# Side-chain swaps in a nanobody against a Commensalibacter WG repeat protein

On the WG repeat protein from Commensalibacter, the binder covered a surface made mostly of loops, with adjoining strand and helix residues. Aliphatic and aromatic side chains lay there among serines, asparagines and other hydrogen-bonding groups.

Target sequence: MKISYIVACLMVGFTMSNTVLAQPNYVSPAAPNSNQVGTTITKVDKQGYIFNSSGVCIARIDKNGNIFDGNIRNLGRIYKNGYSYNAKNDNLGHVDKKGNIFTDYNVLLGKVDKNGEVYNSNNVKVGQVDKSRKPTALFLLLPESSLFSQ

Starting nanobody (VHH): QVQLVETGGGLVQAGGSLRLSCAASGSTFSSYIMGWFRQAPGKEREFVATINQSGTNTYYADSVKGRFTISRDNGKNMVYLQMHSLKPEDTAIYYCAAIDASGLYSFYIKYYWGQGTQVTVSS

A model of the two together, with the target as the first chain:
Amino acid sequence: MKISYIVACLMVGFTMSNTVLAQPNYVSPAAPNSNQVGTTITKVDKQGYIFNSSGVCIARIDKNGNIFDGNIRNLGRIYKNGYSYNAKNDNLGHVDKKGNIFTDYNVLLGKVDKNGEVYNSNNVKVGQVDKSRKPTALFLLLPESSLFSQ
Amino acid sequence: QVQLVETGGGLVQAGGSLRLSCAASGSTFSSYIMGWFRQAPGKEREFVATINQSGTNTYYADSVKGRFTISRDNGKNMVYLQMHSLKPEDTAIYYCAAIDASGLYSFYIKYYWGQGTQVTVSS
Repeated sequence: MKISYIVACLMVGFTMSNTVLAQPNYVSPAAPNSNQVGTTITKVDKQGYIFNSSGVCIARIDKNGNIFDGNIRNLGRIYKNGYSYNAKNDNLGHVDKKGNIFTDYNVLLGKVDKNGEVYNSNNVKVGQVDKSRKPTALFLLLPESSLFSQ
Repeated sequence: QVQLVETGGGLVQAGGSLRLSCAASGSTFSSYIMGWFRQAPGKEREFVATINQSGTNTYYADSVKGRFTISRDNGKNMVYLQMHSLKPEDTAIYYCAAIDASGLYSFYIKYYWGQGTQVTVSS
């Protein structure tokens, strides 16, 4: 049995069918009670939930590619063509069809393989995304503040 | 933080070769991804080549692949672009870039640019 990040996000997301109610400071069901949660992204699941290195759910991607934190603050948007933008509409970079991951100036940051495993430019594994969500691999290689700074 | 100075540009005949050099000064050269970019008159700056921090992984624009080779020497804080089979369309100002993806000094990817060196390829 694995304690799934999906289960942790579904505990917060049990309010998803009741999301008209004010959401808490959404970071996950295990959201820090008192501490600043790390924003280094290491996993994106099939449902678009985004997890940090401690397994805490810190953001989600909606059906339109909009990215929200636990305070329903829009962090940016990811497009099906592989390009992503922050909330100010600055280009954050992209992932191509071969799984190469680039900055806004087309500098190679790393790659994502067919199974969704993400590697930096030194070929060190930094995390995993669902294979249906390979464009999200960019967020595992960006400076951790790129999405979460305002 | 890092200053970059390009050298080795000049006038060359089509089919010729040039080697561009980029000297880096300042801290932490080996922690940067390094790259070459170029800008022709009236065009946007475009990507040419990058090399990872250790020098073991390179990537090239399709227009230069097989003709250009990027390399680095972390002991000397140098980056090079060896250019062969030059074409008139390679004429541009070539810029060395240092790329900091660590987040230590910026919210985003931080780019440090050199002043550029002119390459002119005559037909």

All structures and effects on binding described here were predicted by computation, not measured. Residues are numbered sequentially along each chain, not by an antibody scheme. Each candidate was made from the running best and compared with it.

## CDR2 and the center of the site

The candidate N52S/I99V was a better predicted binder than the starting design. In CDR2, serine kept the asparagine's packing and hydrogen bond at target S121 but dropped its bond to target N122, which the backbone of binder S54 now engaged. In CDR3, valine rested on target V107 as isoleucine had, while binder I33 and T50 gained contact with target V107 and L108, respectively. The smaller side chains may have let their neighbors settle closer. Both swaps were carried forward.

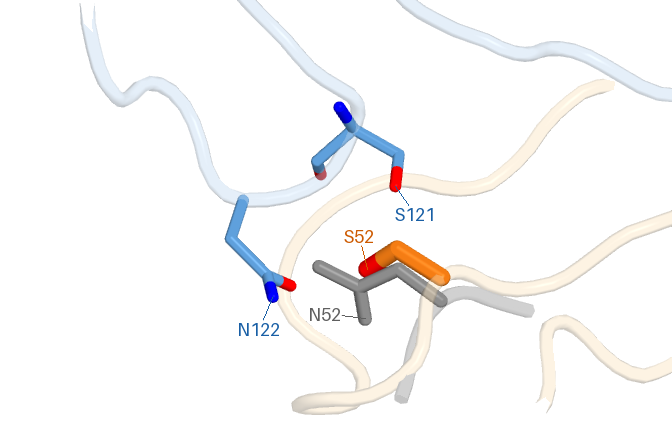
Binder swap N52S beside target S121 and N122, with the old side chain in gray, the new one in orange and target residues in blue. The close-ups each come from a single predicted structure, whose polar contacts are dashed; some don't hold up in repeat predictions, and the text doesn't count them.

With I33Y/N57Y, predicted binding was greatly reduced. Binder I33 in CDR1 had touched target V107 and L109, and binder N57 in CDR2 had hydrogen-bonded to target N123 and the S121 backbone. The candidate could not be placed reliably, so crowding by either tyrosine remained a conjecture.

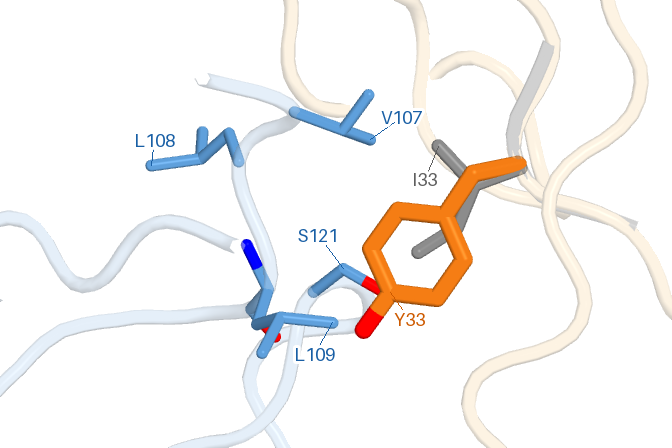
I33Y laid onto the earlier design's pose, with target V107, L108, L109 and S121.

## CDR3 and the target's C-terminal segment

F107I left predicted binding essentially unchanged. This CDR3 residue still leaned on target S145 and bonded to it through the binder backbone, although binder Y108 lost contact with target S146. The aromatic ring seemed dispensable, as might be expected where the main chain supplies the hydrogen bond. The running best kept F107.

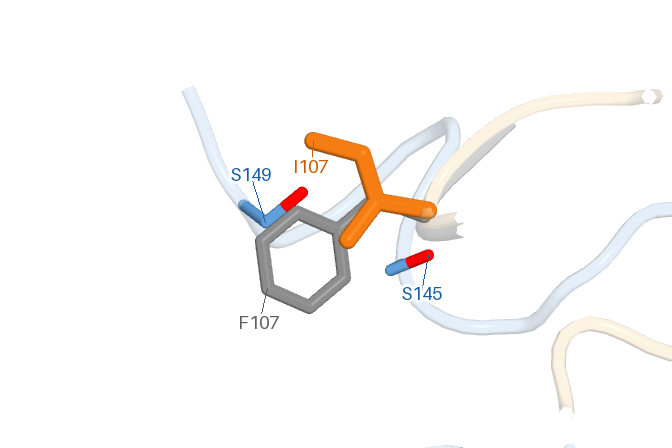
F107I next to target S145 and S149.

G103L/Y108W came out far behind in the prediction. Within CDR3, G103 had only grazed target P143, and Y108 had lain against target S146. No dependable pose emerged. Leucine may have lacked room or restricted a turn that glycine allowed, but the larger ring at 108 could equally have been responsible.

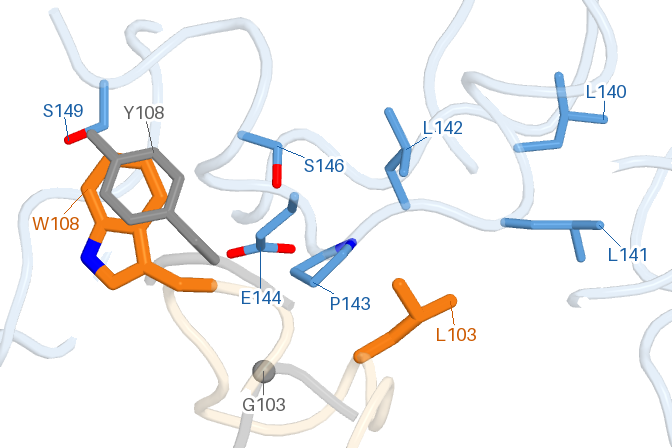
Y108W and G103L with target L140 through E144, S146 and S149.

Y108W/Y111T, also in CDR3, was expected to reduce affinity sharply. Besides altering the contact with target S146, it removed a tyrosine that had hydrogen-bonded to target T103 and D104 and packed against target Y105. The new contacts were uncertain. Threonine's hydroxyl probably could not reach as far as tyrosine's, though neither swap was tested alone.

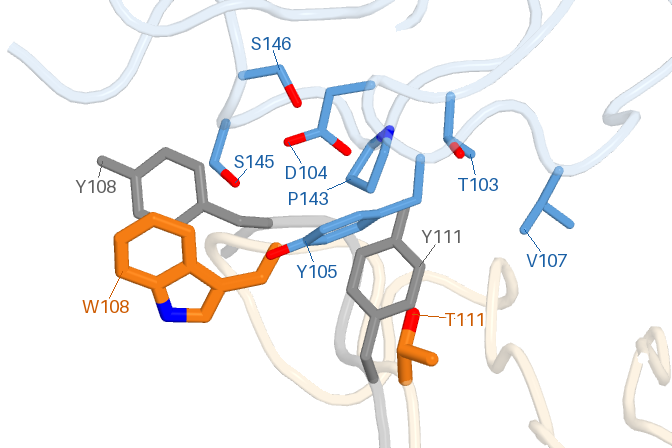
Y108W and Y111T with target residues including T103, D104, Y105 and S146.

## Around target S121 and V107

I33W/Q53T made a much poorer predicted binder, with no well-defined placement. Binder I33 had sat on target V107 and L109, while Q53 in CDR2 had bonded to target S121 and touched N122. Taken with the I33Y candidate, this suggested little room for an aromatic ring at 33, but each had carried a second swap that could explain the loss.

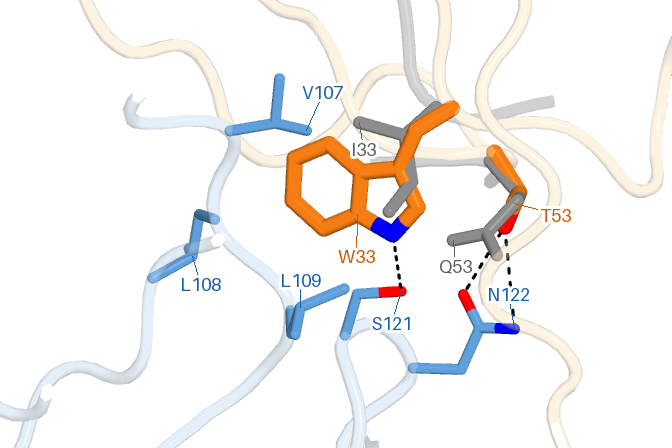
I33W and Q53T with target V107, L108, L109, S121 and N122.

Predicted binding was also much reduced by S52P/V99A. Binder S52 had bonded to the backbone of target S121, and binder V99 had covered target V107. The model gave no trustworthy new contacts, but proline cannot donate a hydrogen bond and constrains the backbone, and alanine offers less nonpolar surface than valine. Either could have mattered.

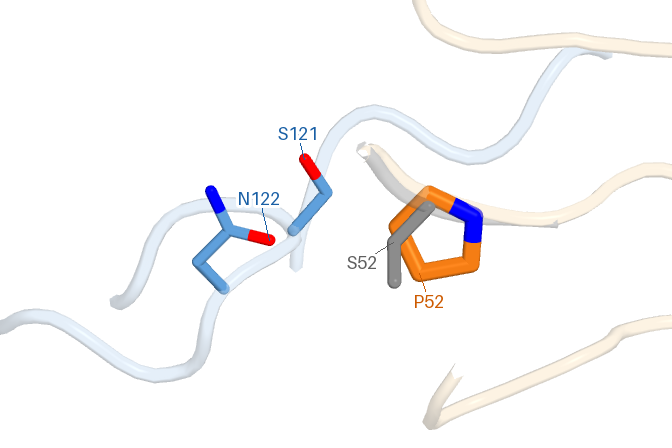
S52P superimposed on the earlier design's pose, near target S121 and N122.

The candidate Q53N/Y111F fell far behind the running best in the prediction. It shortened the binder amide that had reached target S121 and removed the tyrosine hydroxyl suited to bonding with target T103 and D104. Its position on the target was unresolved. That such conservative swaps cost so much suggested that at least one of these polar contacts needed precise reach and chemistry.

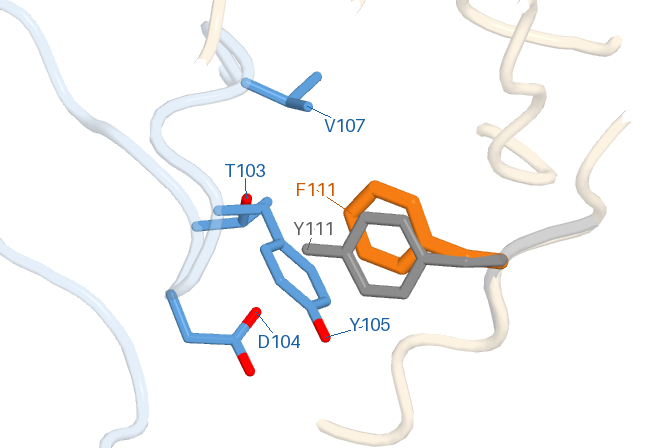
Y111F laid onto the earlier design's pose, with target T103, D104, Y105 and V107.

## The patch at target L142 and the loop at N122

The single swap I109H was expected to reduce affinity greatly. This CDR3 isoleucine had nestled among target T103, L109, L142 and P143, and with histidine no convincing complex formed in the model. A flat, polar imidazole probably suited this largely nonpolar patch less well than a branched hydrocarbon.

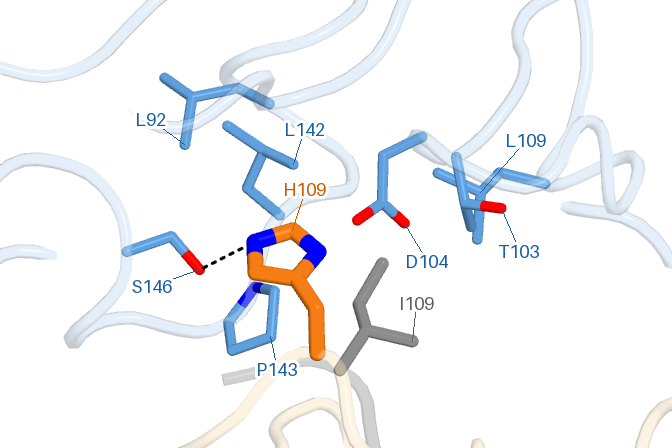
I109H among target residues including T103, L109, L142 and P143.

S52D/S54T gave a far poorer predicted binder. The CDR2 serines had hydrogen-bonded to the target loop, S52 to the S121 backbone and S54 to N122, and their replacements could not be located with confidence. Burying aspartate's charge may have been costly, or threonine's extra methyl may have disturbed the turn.

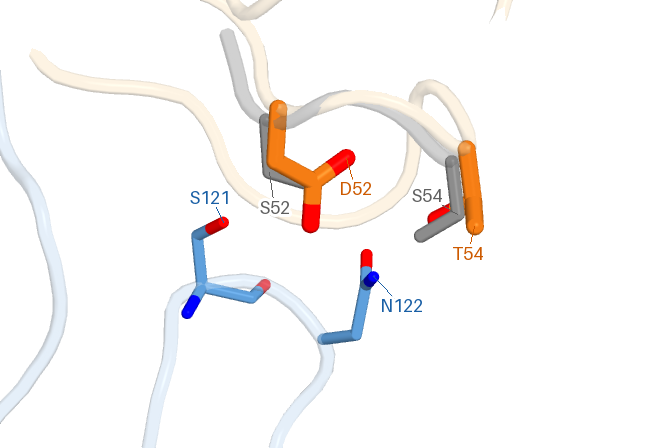
S52D and S54T facing target S121 and N122.

## From target N100 to L109

Y59W/A101L improved predicted binding. In CDR2, tryptophan retained the tyrosine's packing against target F102 and L108 and extended to target N100. In CDR3, alanine had only brushed target L109, L141 and P143, whereas leucine packed against L109. Binder F107 also gained a main-chain hydrogen bond with the backbone of target S146. Fuller coverage of the surface plausibly explained the gain, although the swaps' shares could not be separated. Both entered the running best.

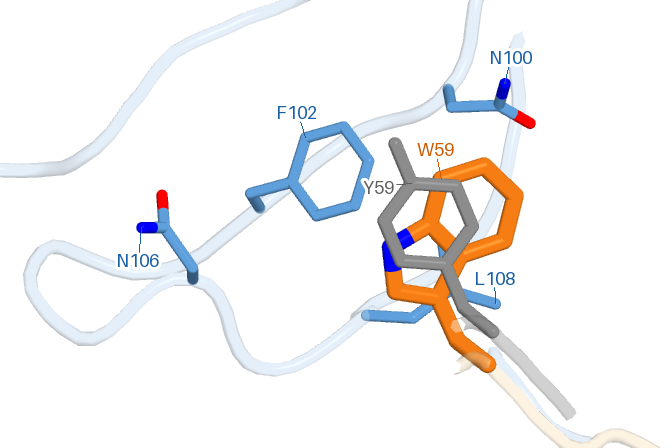
Y59W with target N100, F102, N106 and L108.

Y111G on its own reduced predicted binding severely. Glycine left no side chain to bond with target T103 and D104 or lie against Y105, and no reliable pose remained. This isolated the importance of the binder's tyrosine, although added flexibility in CDR3 may have compounded the lost contacts.

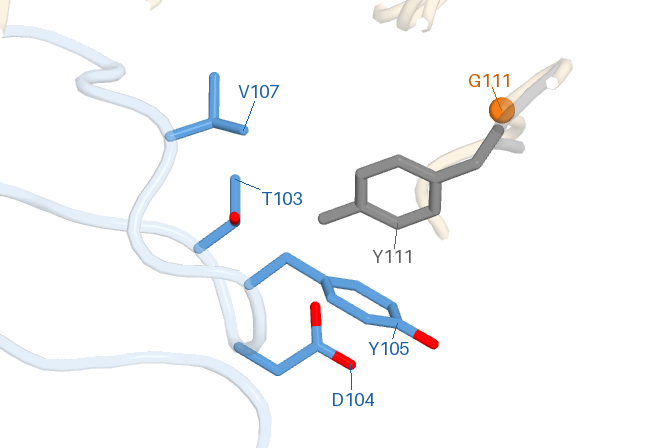
Y111G superimposed on the earlier design's pose, beside target T103, D104, Y105 and V107.

The prediction put I109V/Y111N far behind. Binder I109 had contacted target T103, L142 and P143, near the contacts of binder Y111 with target T103, D104 and Y105. The new arrangement was uncertain, but valine may have underfilled its patch, and asparagine, though able to form hydrogen bonds, lacked tyrosine's length and ring.

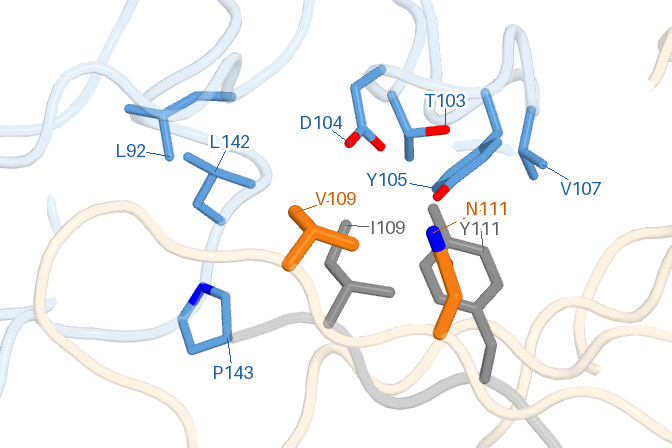
I109V and Y111N with target residues including T103, D104, Y105, L142 and P143.

## Between target L108 and S121

S52W was expected to enhance affinity. The CDR2 serine had touched target S121, bonded to its backbone and, in this running best, also bonded to target N122. Tryptophan instead hydrogen-bonded to the backbone of target L108 and spread across L108, L109, G110, S121 and N123. Binder I33 gained packing against target L109 and S121, while binder S54 and N57 lost their bonds to target N122 and S121, respectively.

Broad packing anchored by a hydrogen bond apparently outweighed those losses. The earlier gain with serine had therefore not meant that position 52 needed to be small. W52 was carried forward.

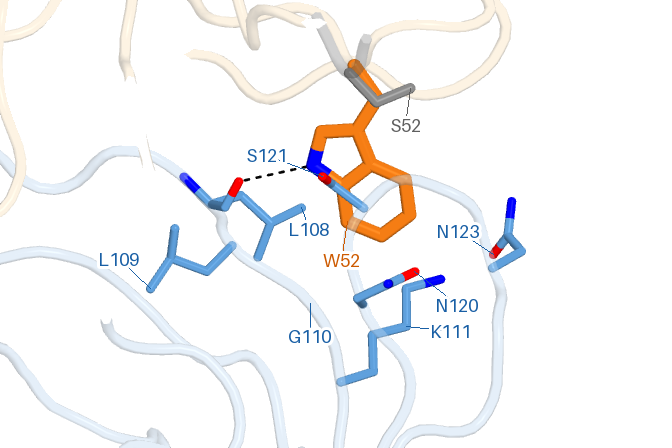
S52W with target L108 through K111, N120, S121 and N123.

## CDR3 at target Y105, V107 and S145

V99T/Y111L was a much poorer predicted binder. Binder V99 had lain on target V107, and binder Y111 had engaged target T103, D104 and Y105. The candidate had no credible placement. Threonine brought a hydroxyl to a nonpolar contact while leucine removed one from a polar contact, and either mismatch could have contributed.

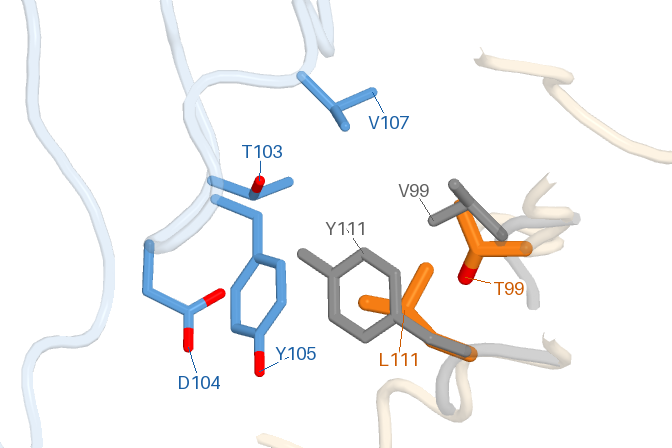
Y111L and V99T laid onto the earlier design's pose, with target T103, D104, Y105 and V107.

For F107Y/Y111F, predicted binding was strongly reduced. Binder Y107 preserved the backbone hydrogen bonds to target S145 and S146, its packing shifting from target S149 to S145. Binder F111 still met target Y105 and added V107, but no longer bonded to T103 or D104. The missing hydroxyl was the likeliest cause, consistent with every other candidate altered at 111, although an effect of F107Y was not excluded.

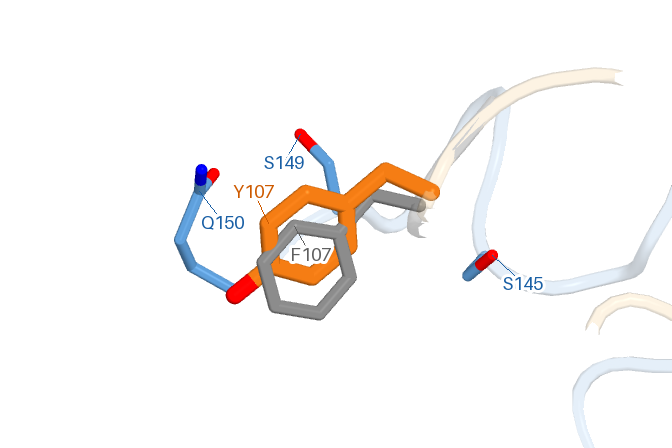
F107Y near target S145, S149 and Q150.

## The interface as a whole

The overall best design was the S52W candidate, which differed from the start by N52W/Y59W/I99V/A101L. It was a far better predicted binder than the starting nanobody, and its interface was modelled with confidence.

Final sequence: QVQLVETGGGLVQAGGSLRLSCAASGSTFSSYIMGWFRQAPGKEREFVATIWQSGTNTWYADSVKGRFTISRDNGKNMVYLQMHSLKPEDTAIYYCAAVDLSGLYSFYIKYYWGQGTQVTVSS

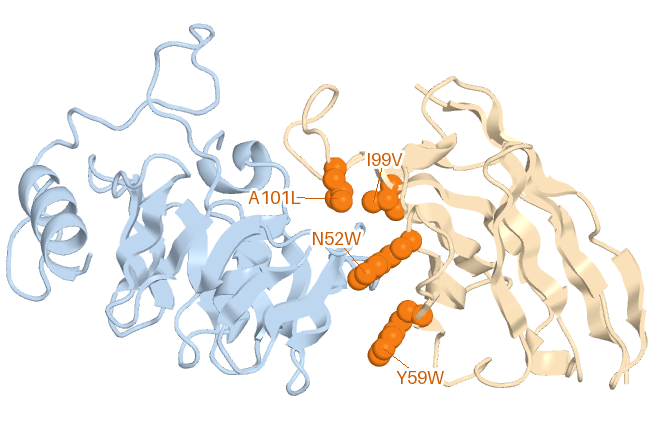
The whole final complex, with the target in pale blue, the binder in pale orange and side chains that differ from the start as orange spheres.

The predictions favored broad nonpolar coverage around target L108 and L109. The clearest case was tryptophan at binder position 52, which also bonded to the target backbone. Binder W59, over target N100, F102 and L108, and binder L101, on target L109, were favored as a pair. Compact aliphatic residues at binder positions 33 and 99 completed this center, and framework F37, F47 and W113 covered target Y105 through V107.

In CDR3, the predictions favored tyrosine at 111, with a ring for target Y105 and a hydroxyl for T103 and D104, and isoleucine at 109 against target L142 and P143. Binder position 107 bonded through its backbone and accepted either phenylalanine or isoleucine. In CDR2, glutamine at 53 maintained a hydrogen bond to target S121.

The predictions argued most clearly against histidine at binder position 109 and against replacing Y111. Aromatics at 33, proline or aspartate at 52, shorter residues at 53, alanine or threonine at 99 and tryptophan at 108 also appeared in disfavored candidates, but only in paired swaps, so their individual costs remained unknown.